The target is glutaredoxin from Bacillota.

Target sequence: MEKLTLYVGTTCPFCKKVESFMEDKGIDSVEIKNIDEDKEAREYLIEKGGKKQVPCLFIGDKPLYESLDIIKYLKENVA

Starting nanobody, numbered sequentially along the chain: EVQVVESGGGLVQPGGSLRLSCAASGFPLAFSEIAVGWYRQAPGNQHERVAIITRKGETIYPDSVKGRFTISRDNAKNTGYLQMNSLKSEDTAVYYCATRARDEGGILRRYWGQGTQVTVSS

Folding the sequences together gives this model.
């Protein structure tokens, strides 16, 4: 299984929706990086994701944007 | 500040039982809004998840403990529990409680307790 890393912002409502889904399903295998506190995470998101947009789930090194698509992926592949 | 503290570990003979407690404090959200997890680590091994209870009360166990361990929660007491029955020598480990909560700045973080030792030996 590829490593899963979720990039989030502190005041991001769509990020909170993804985080709440993970809490509802007991998903603890996804690393969470906050781009407001972690400069290296922010730089990685811009460089590899192509834009400073959250939430973004990295499946290995491939970005997946949009909270509903992220939730669908987690439901089908992790939950 | 969010804190979680485990208790209830000890020495028990094979086939015995123990009940672990995870006391939580300092949450900006109510305890009922967070999932609680139990993990264990034996010497030389990585952490193994042994139980999760979600905020909606759903429980998740690996096959190694399914049927023997039961996770529960008492939201009025801000406490999670792990009832461990039919203990085996391979259950010997330090047991950790963990949860996620937002800190004062609103950032979601994982909080671990310091662990409680469980030893199953003749």
């Amino acid at each position: 299984m590829e490593k899963l890393t979720l990039y989030v912002g502190t005041t991001c409502p769509f990020c909170k929706k993804v985080e709440s889904f993970m809490e509802d399903k007991g998903i603890d295998s996804v690393e969470i990086k906050n781009i407001d506190e972690d400069k290296e995470a922010r730089e990685y998101l811009i460089e590899k994701g192509g834009k400073k947009q959250v939430p973004c789930l990295f499946i290995g090194d491939k970005p997946l944007y949009e909270s509903l698509d992220i939730i669908k992926y987690l439901k089908e592949n992790v939950a | 500040e969010v804190q979680v503290v485990e208790s209830g570990g000890g020495l028990v003979q094979p086939g015995g039982s123990l009940r672990l407690s995870c006391a939580a404090s300092g949450f900006p959200l109510a305890f009922s809004e967070i999932a609680v997890g139990w993990y264990r680590q034996a010497p030389g091994n990585q952490h193994e998840r042994v139980a999760i209870i979600t905020r909606k009360g759903e429980t998740i166990y690996p096959d190694s403990v399914k049927g023997r361990f039961t996770i529960s929660r008492d939201n009025a007491k801000n406490t999670g529990y792990l009832q461990m029955n039919s203990l085996k020598s391979e259950d010997t480990a330090v047991y950790y409680c963990a949860t996620r909560a937002r800190d004062e700045g609103g950032i979601l973080r994982r909080y671990w307790g310091q662990g409680t030792q469980v030893t199953v030996s003749s």

All structures and binding outcomes here are computed, not measured.

Problem 1. The binder's Arg110, in CDR3, only grazes target Asp28. Does lysine in place of Arg110 favour predicted binding or disfavour it?

Solution. Neither, it seems. Lysine keeps the positive charge and the same marginal contact, so little is altered. The starting nanobody remains the parent sequence, the best so far and the basis of the next variant.

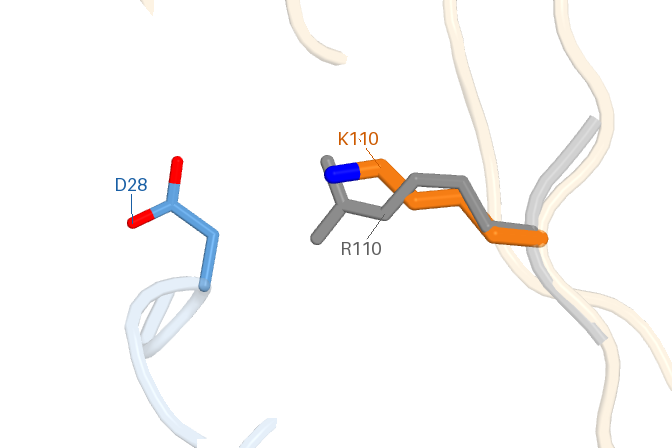
Lysine (orange) in place of Arg110 (gray), with target Asp28 in blue. Each close-up shows one of several predicted models, with close polar atoms joined by dashes; some don't hold up in repeat predictions, and the text doesn't count them.

Problem 2. Arg100 in CDR3 forms a salt bridge with target Glu23, lies against it and Ile32, and hydrogen-bonds to the target backbone at Ile27 and Val30. With lysine in place of Arg100, does the variant retain less predicted affinity than the parent sequence?

Solution. Yes, far less, and arginine stays. No reliable bound structure emerges. Charge alone appears insufficient: lysine's single amine probably cannot replace arginine's broad guanidinium group, which donates hydrogen bonds in several directions.

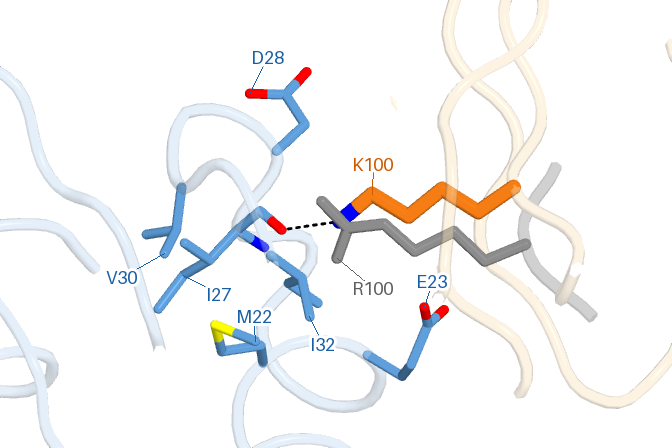
Lysine in place of Arg100, with target Glu23, Ile27, Val30 and Ile32.

Problem 3. Ala35 in CDR1 hydrogen-bonds through its own backbone to Glu23, on a target helix. Would ordering asparagine in place of Ala35 be expected to give a better binder?

Solution. Yes, a far better one by prediction, and this variant becomes the parent sequence. Asn35 bonds to the backbone of target Glu23, and binder Ile60 gains contact with target Gly26. The amide offers a polar group that alanine's methyl lacks, which may settle the binder against the helix.

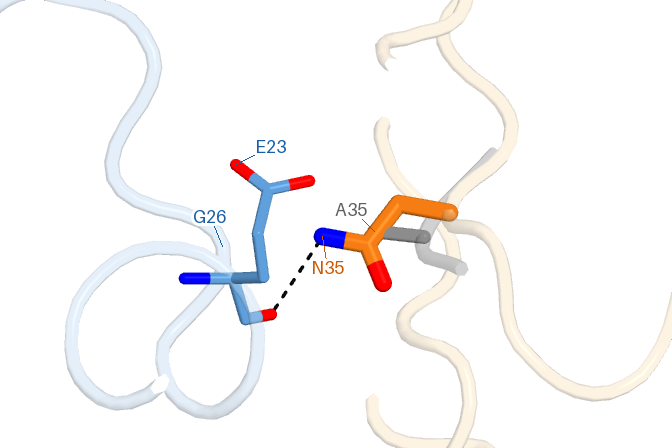
Asparagine in place of Ala35, with target Glu23 and Gly26.

Problem 4. Binder Asn35 bonds to the backbone of target Glu23, Lys56 in CDR2 pairs with target Asp24, and Gly105 in CDR3 brushes target Thr10. What is the combined effect on affinity of threonine in place of Asn35, threonine in place of Lys56 and proline in place of Gly105?

Solution. Predicted affinity falls sharply, and none is kept. Thr35 bonds to target Glu23 but no longer to its backbone, Thr56 loses the salt bridge, and Pro105 remains peripheral. Binder Arg55 also loses a hydrogen bond to target Ser20. The missing backbone bond may matter, as may a stiffer CDR3, but the causes cannot be separated.

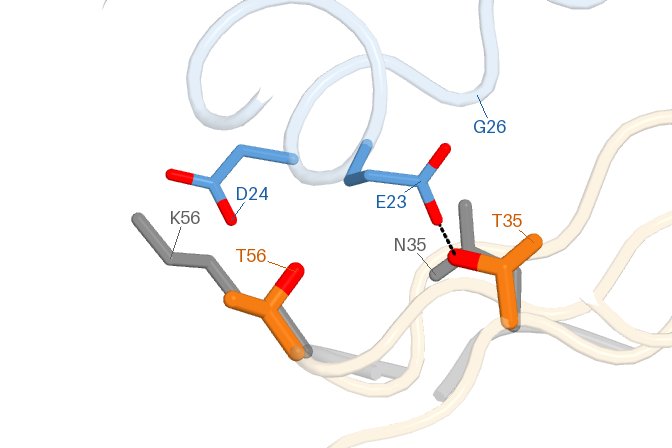
Threonines in place of Asn35 and Lys56, with target Glu23, Asp24 and Gly26.

Problem 5. Leu29 in CDR1 has no lasting target contact, Ile60 in CDR2 rests on target Gly26, and binder Gly105 skims target Thr10. Do glutamine in place of Leu29, glutamine in place of Ile60 and leucine in place of Gly105 together favour binding or disfavour it?

Solution. They favour it in the prediction, and all three enter the parent sequence. Gln60 bonds to the backbone of target Lys25, while Gln29 and Leu105 add no firm contact. Framework Arg49 gains a bond to the backbone of target Gly26 and presses against Asp28, although binder Ile52 leaves that aspartate and binder Arg55 loses its bond to target Ser20. Satisfying the target's polar backbone plausibly helps, but no single change can be credited.

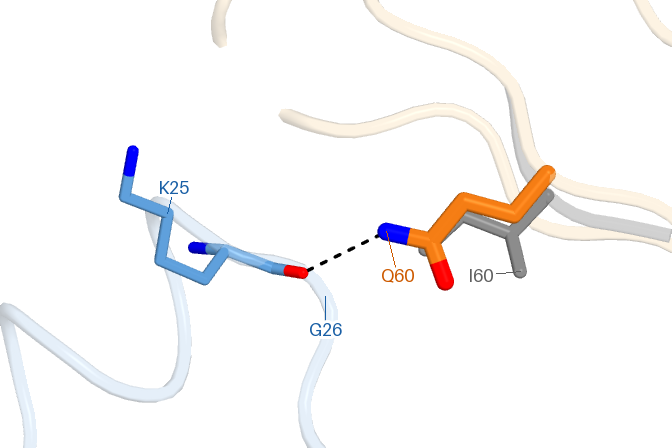
Glutamine in place of Ile60, with target Lys25 and Gly26.

Problem 6. Binder Asn35 and Arg100 both engage target Glu23, the arginine also bonds to the backbone of target Ile27, and Gly106 in CDR3 just reaches target Lys16. With aspartate in place of Asn35, lysine in place of Arg100 and tyrosine in place of Gly106, does the variant retain less affinity than the parent sequence?

Solution. Yes, it is predicted to retain much less and is dropped. Its placement on the target is too uncertain to read contacts from. Lys100 had this effect alone and may be explanation enough, though Asp35 could also repel target Glu23.

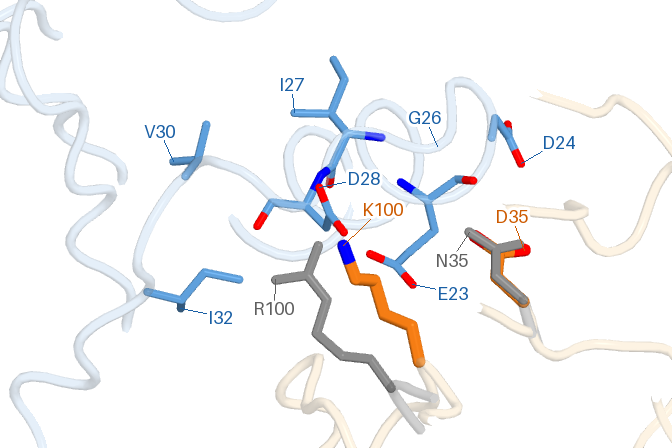
Lysine in place of Arg100 and aspartate in place of Asn35, overlaid on the parent sequence's pose, with target Glu23, Asp24, Ile27 and Val30.

Problem 7. Glu104 in CDR3 makes no consistent contact with the target. Would ordering proline in place of Glu104 give a better binder?

Solution. No, an equivalent one is predicted, so the parent sequence stands. Proline also stays clear of the target, and the loop seems to tolerate both its rigidity and the loss of a charge.

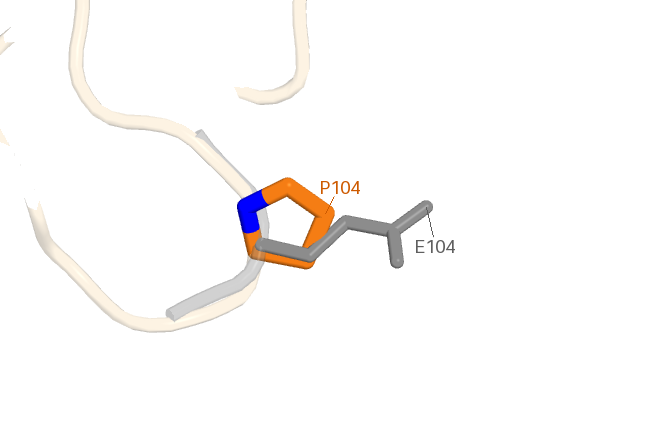
Proline in place of Glu104, with no target residue near enough to draw.

Problem 8. Binder Asn35 holds the backbone of target Glu23, while in CDR3 Ile107 lies against target Thr10 and Glu37, and Leu108 against target Glu19 and Glu23. How does affinity respond to serine in place of Asn35, arginine in place of Ile107 and phenylalanine in place of Leu108?

Solution. Computed affinity decreases, and the variant is set aside. Arg107 makes a salt bridge with target Glu37 and Phe108 extends to target Ile32, but Ser35 bonds to target Glu23 without holding its backbone. That loss echoes the threonine variant and may outweigh the added contacts.

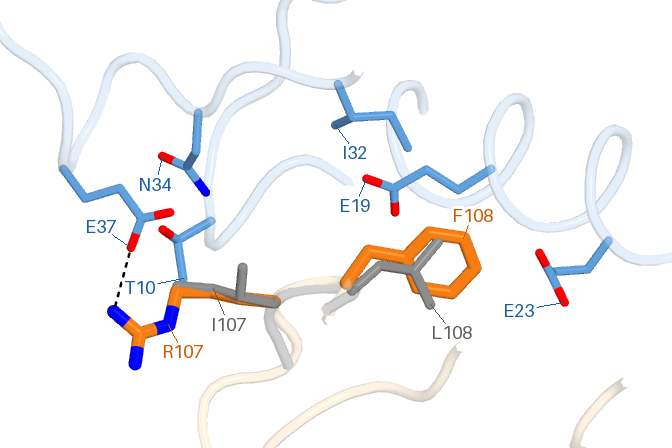
Phenylalanine in place of Leu108 and arginine in place of Ile107, with target Thr10, Glu19, Glu23, Ile32 and Glu37.

Problem 9. Binder Lys56 forms a salt bridge with Asp24 on the target helix. Does arginine in place of Lys56 favour binding or disfavour it?

Solution. Neither, as modelled, and lysine stays. Arginine makes the same bridge, so its larger charged group apparently adds nothing here.

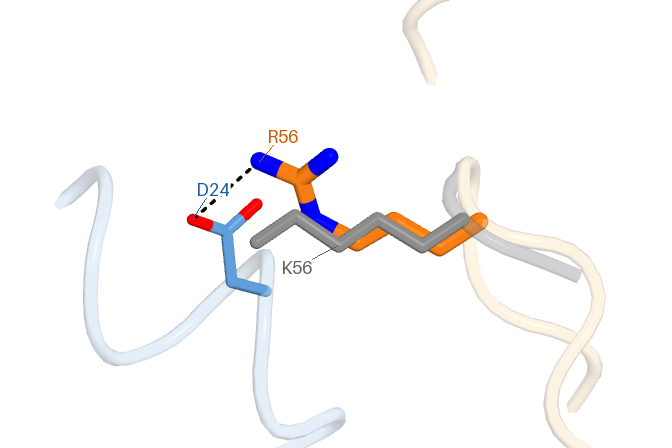
Arginine in place of Lys56, with target Asp24.

Problem 10. Binder Arg110 has only a glancing contact with target Asp28. With asparagine in place of Arg110, does the variant retain less affinity than the parent sequence?

Solution. No, predicted affinity is about the same, and the change is not adopted. Asn110 has no stable target contact, while binder Lys56 settles against target Asp24. The arginine's charge seems to contribute little.

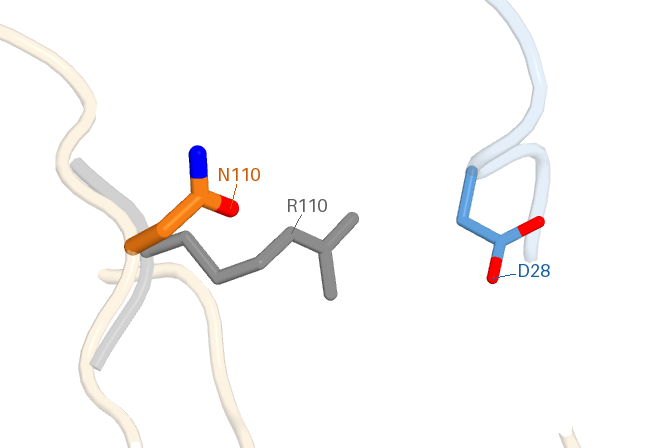
Asparagine in place of Arg110, with target Asp28.

Problem 11. Arg55 in CDR2 also pairs its charge with target Asp24. Would ordering tyrosine in place of Arg55 give a better binder?

Solution. No, the prediction is a comparable binder, and arginine remains. Tyrosine lies against the same aspartate and hydrogen-bonds to it, which may compensate for the lost salt bridge.

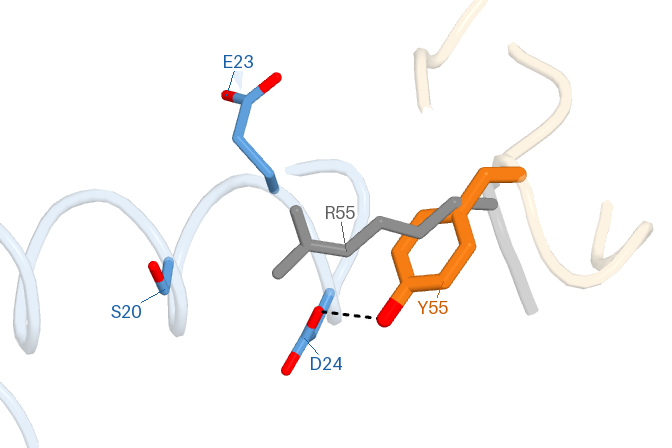
Tyrosine in place of Arg55, with target Ser20, Glu23 and Asp24.

Problem 12. Binder Ile107 sits against the target's loop residues Thr10 and Glu37. What effect does arginine in place of Ile107 have on affinity by itself?

Solution. No discernible effect is predicted, so isoleucine stays. Arginine keeps the contact with target Thr10 and adds a salt bridge to Glu37, perhaps only repaying the cost of drawing both charges out of water. It is therefore unlikely to explain Problem 8 alone.

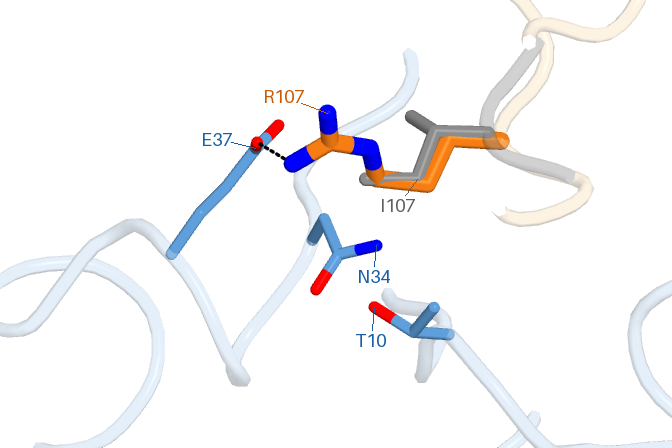
Arginine in place of Ile107, with target Thr10, Asn34 and Glu37.

Problem 13. In the binder, Gln29 has no regular target partner, Lys56 pairs with target Asp24, and Leu108 touches target Glu19 and Glu23. Do glutamate in place of Gln29, glycine in place of Lys56 and phenylalanine in place of Leu108 favour binding or disfavour it?

Solution. Neither, the prediction suggests, and the parent sequence is unchanged. Glu29 remains unengaged, Gly56 gives up the salt bridge, and Phe108 again reaches target Ile32. Other binder contacts shift, with Arg55 gaining a bond to target Ser20 and Ile107 leaving target Thr10. Gains and losses may cancel, but tolerance at positions 56 and 108 strengthens the suspicion that losing Asn35 hurts in Problems 4 and 8.

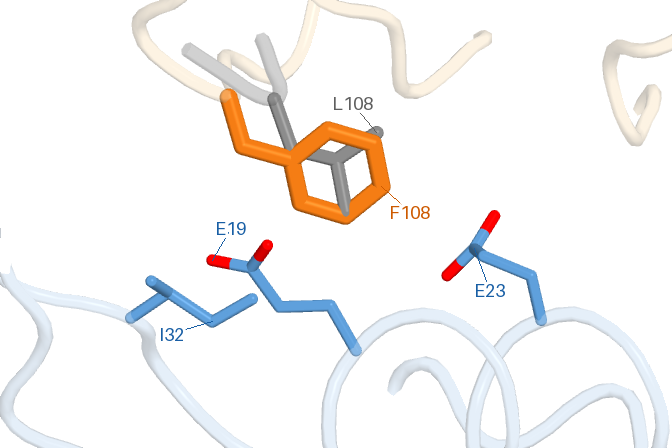
Phenylalanine in place of Leu108, with target Glu19, Glu23 and Ile32.

Problem 14. Ile52 in CDR2 covers target Gly26, binder Arg55 bridges to target Asp24, and binder Leu108 meets target Glu19 and Glu23. With histidine in place of Ile52, histidine in place of Arg55 and tyrosine in place of Leu108, does the variant retain less affinity than the parent sequence?

Solution. Yes, its computed affinity is far lower, and it is discarded. His52 still covers target Gly26, His55 touches target Glu23 and trades its salt bridge for a hydrogen bond, and Tyr108 meets target Glu19 and Ile32. Binder Arg100 loses its hold on target Glu23 and Ile27, engaging Val30 and Ile32 instead. Losing two salt bridges to the acidic helix together may be the cause, though no change is isolated.

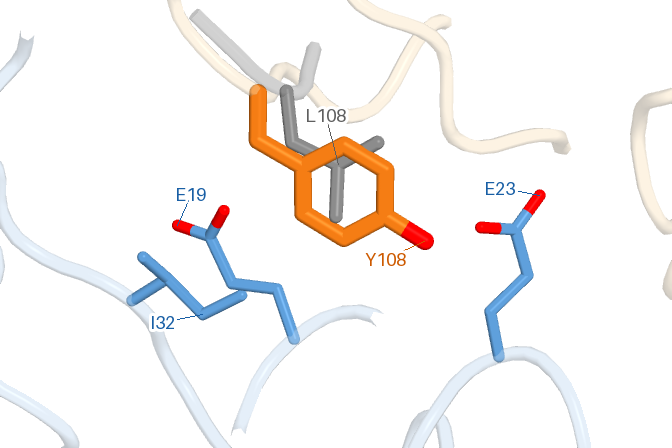
Tyrosine in place of Leu108, with target Glu19, Glu23 and Ile32.

Problem 15. Arg102 in CDR3 pairs with target Glu19 but also lies against the like-charged target Lys16. Would ordering tryptophan in place of Arg102 give a better binder?

Solution. No, similar binding is expected, and arginine is retained. Tryptophan spreads over target Lys16, Glu19 and Ser20 and hydrogen-bonds to the glutamate, while the backbone of binder Gly106 bonds to the lysine. Broader contact and relief from repulsion may just balance the lost salt bridge.

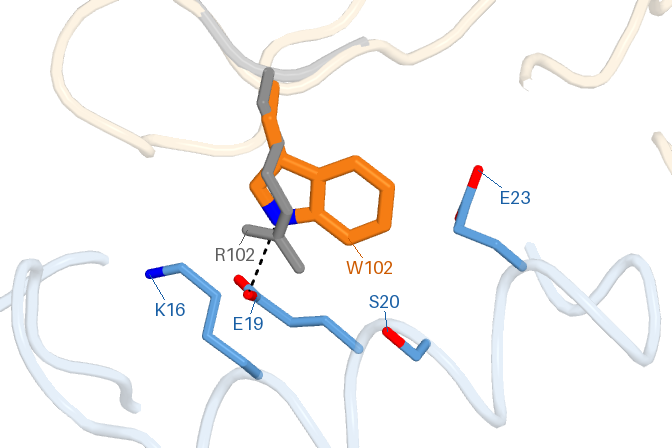
Tryptophan in place of Arg102, with target Lys16, Glu19 and Ser20.

Problem 16. Binder Arg110 scarcely reaches Asp28 in the target loop. What does tryptophan in place of Arg110 do to affinity?

Solution. Predicted affinity increases, and the change is kept. Tryptophan rests against target Asp28, its large ring probably supplying surface that arginine, lysine and asparagine do not. Contacts also rearrange around target Glu23, which gains a salt bridge with binder Arg55 while parting from binder Arg100 and Leu108, so the benefit may not be wholly local.

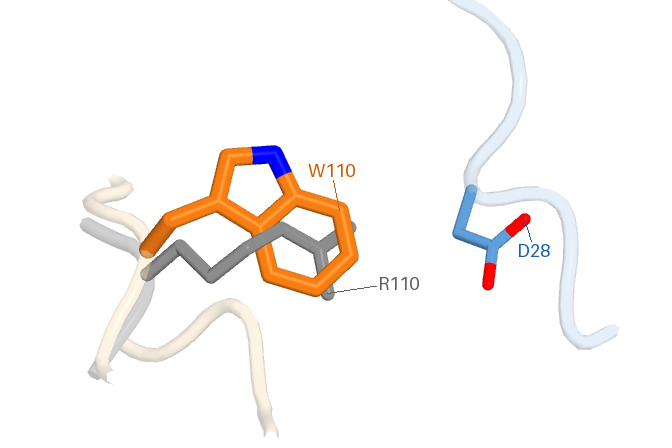
Tryptophan in place of Arg110, with target Asp28.

The best design overall carries Gln29, Asn35, Gln60, Leu105 and Trp110. It has a confidently modelled interface and is predicted to bind far better than the starting nanobody.

Final sequence: EVQVVESGGGLVQPGGSLRLSCAASGFPQAFSEINVGWYRQAPGNQHERVAIITRKGETQYPDSVKGRFTISRDNAKNTGYLQMNSLKSEDTAVYYCATRARDELGILRWYWGQGTQVTVSS

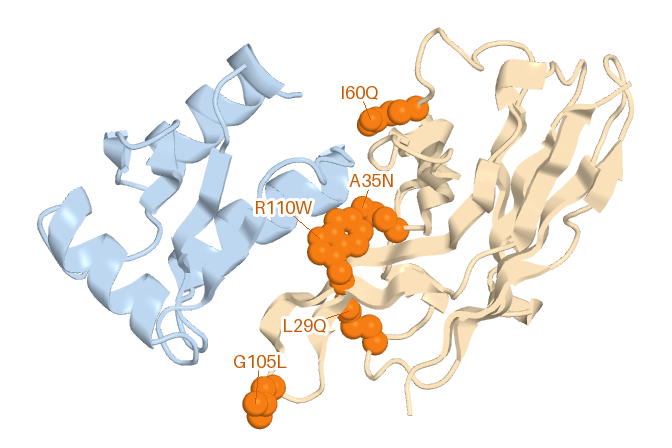
The whole final complex, with the target pale blue, the binder pale orange and side chains that differ from the start as orange spheres.

The predictions favour a binder that hydrogen-bonds to the target's backbone from Glu23 to Val30. The clearest preferences are arginine at binder position 100 and asparagine at 35. Glutamine at 60 fits the same pattern, though it is tested only alongside other changes. Target Asp28 suits polar partners in framework Tyr39 and Arg49, together with a broad aromatic side chain at binder position 110.

Around this core, binder Arg55, Lys56, Arg102 and Arg109 complement the target's acidic residues, while binder Ile52, Ile107 and Leu108 supply nonpolar contact. Several of these positions accept other side chains, and an extra salt bridge at 107 brings no predicted gain. The predictions argue against lysine at 100, against combinations that remove Asn35, and against combining histidines at 52 and 55 with tyrosine at 108.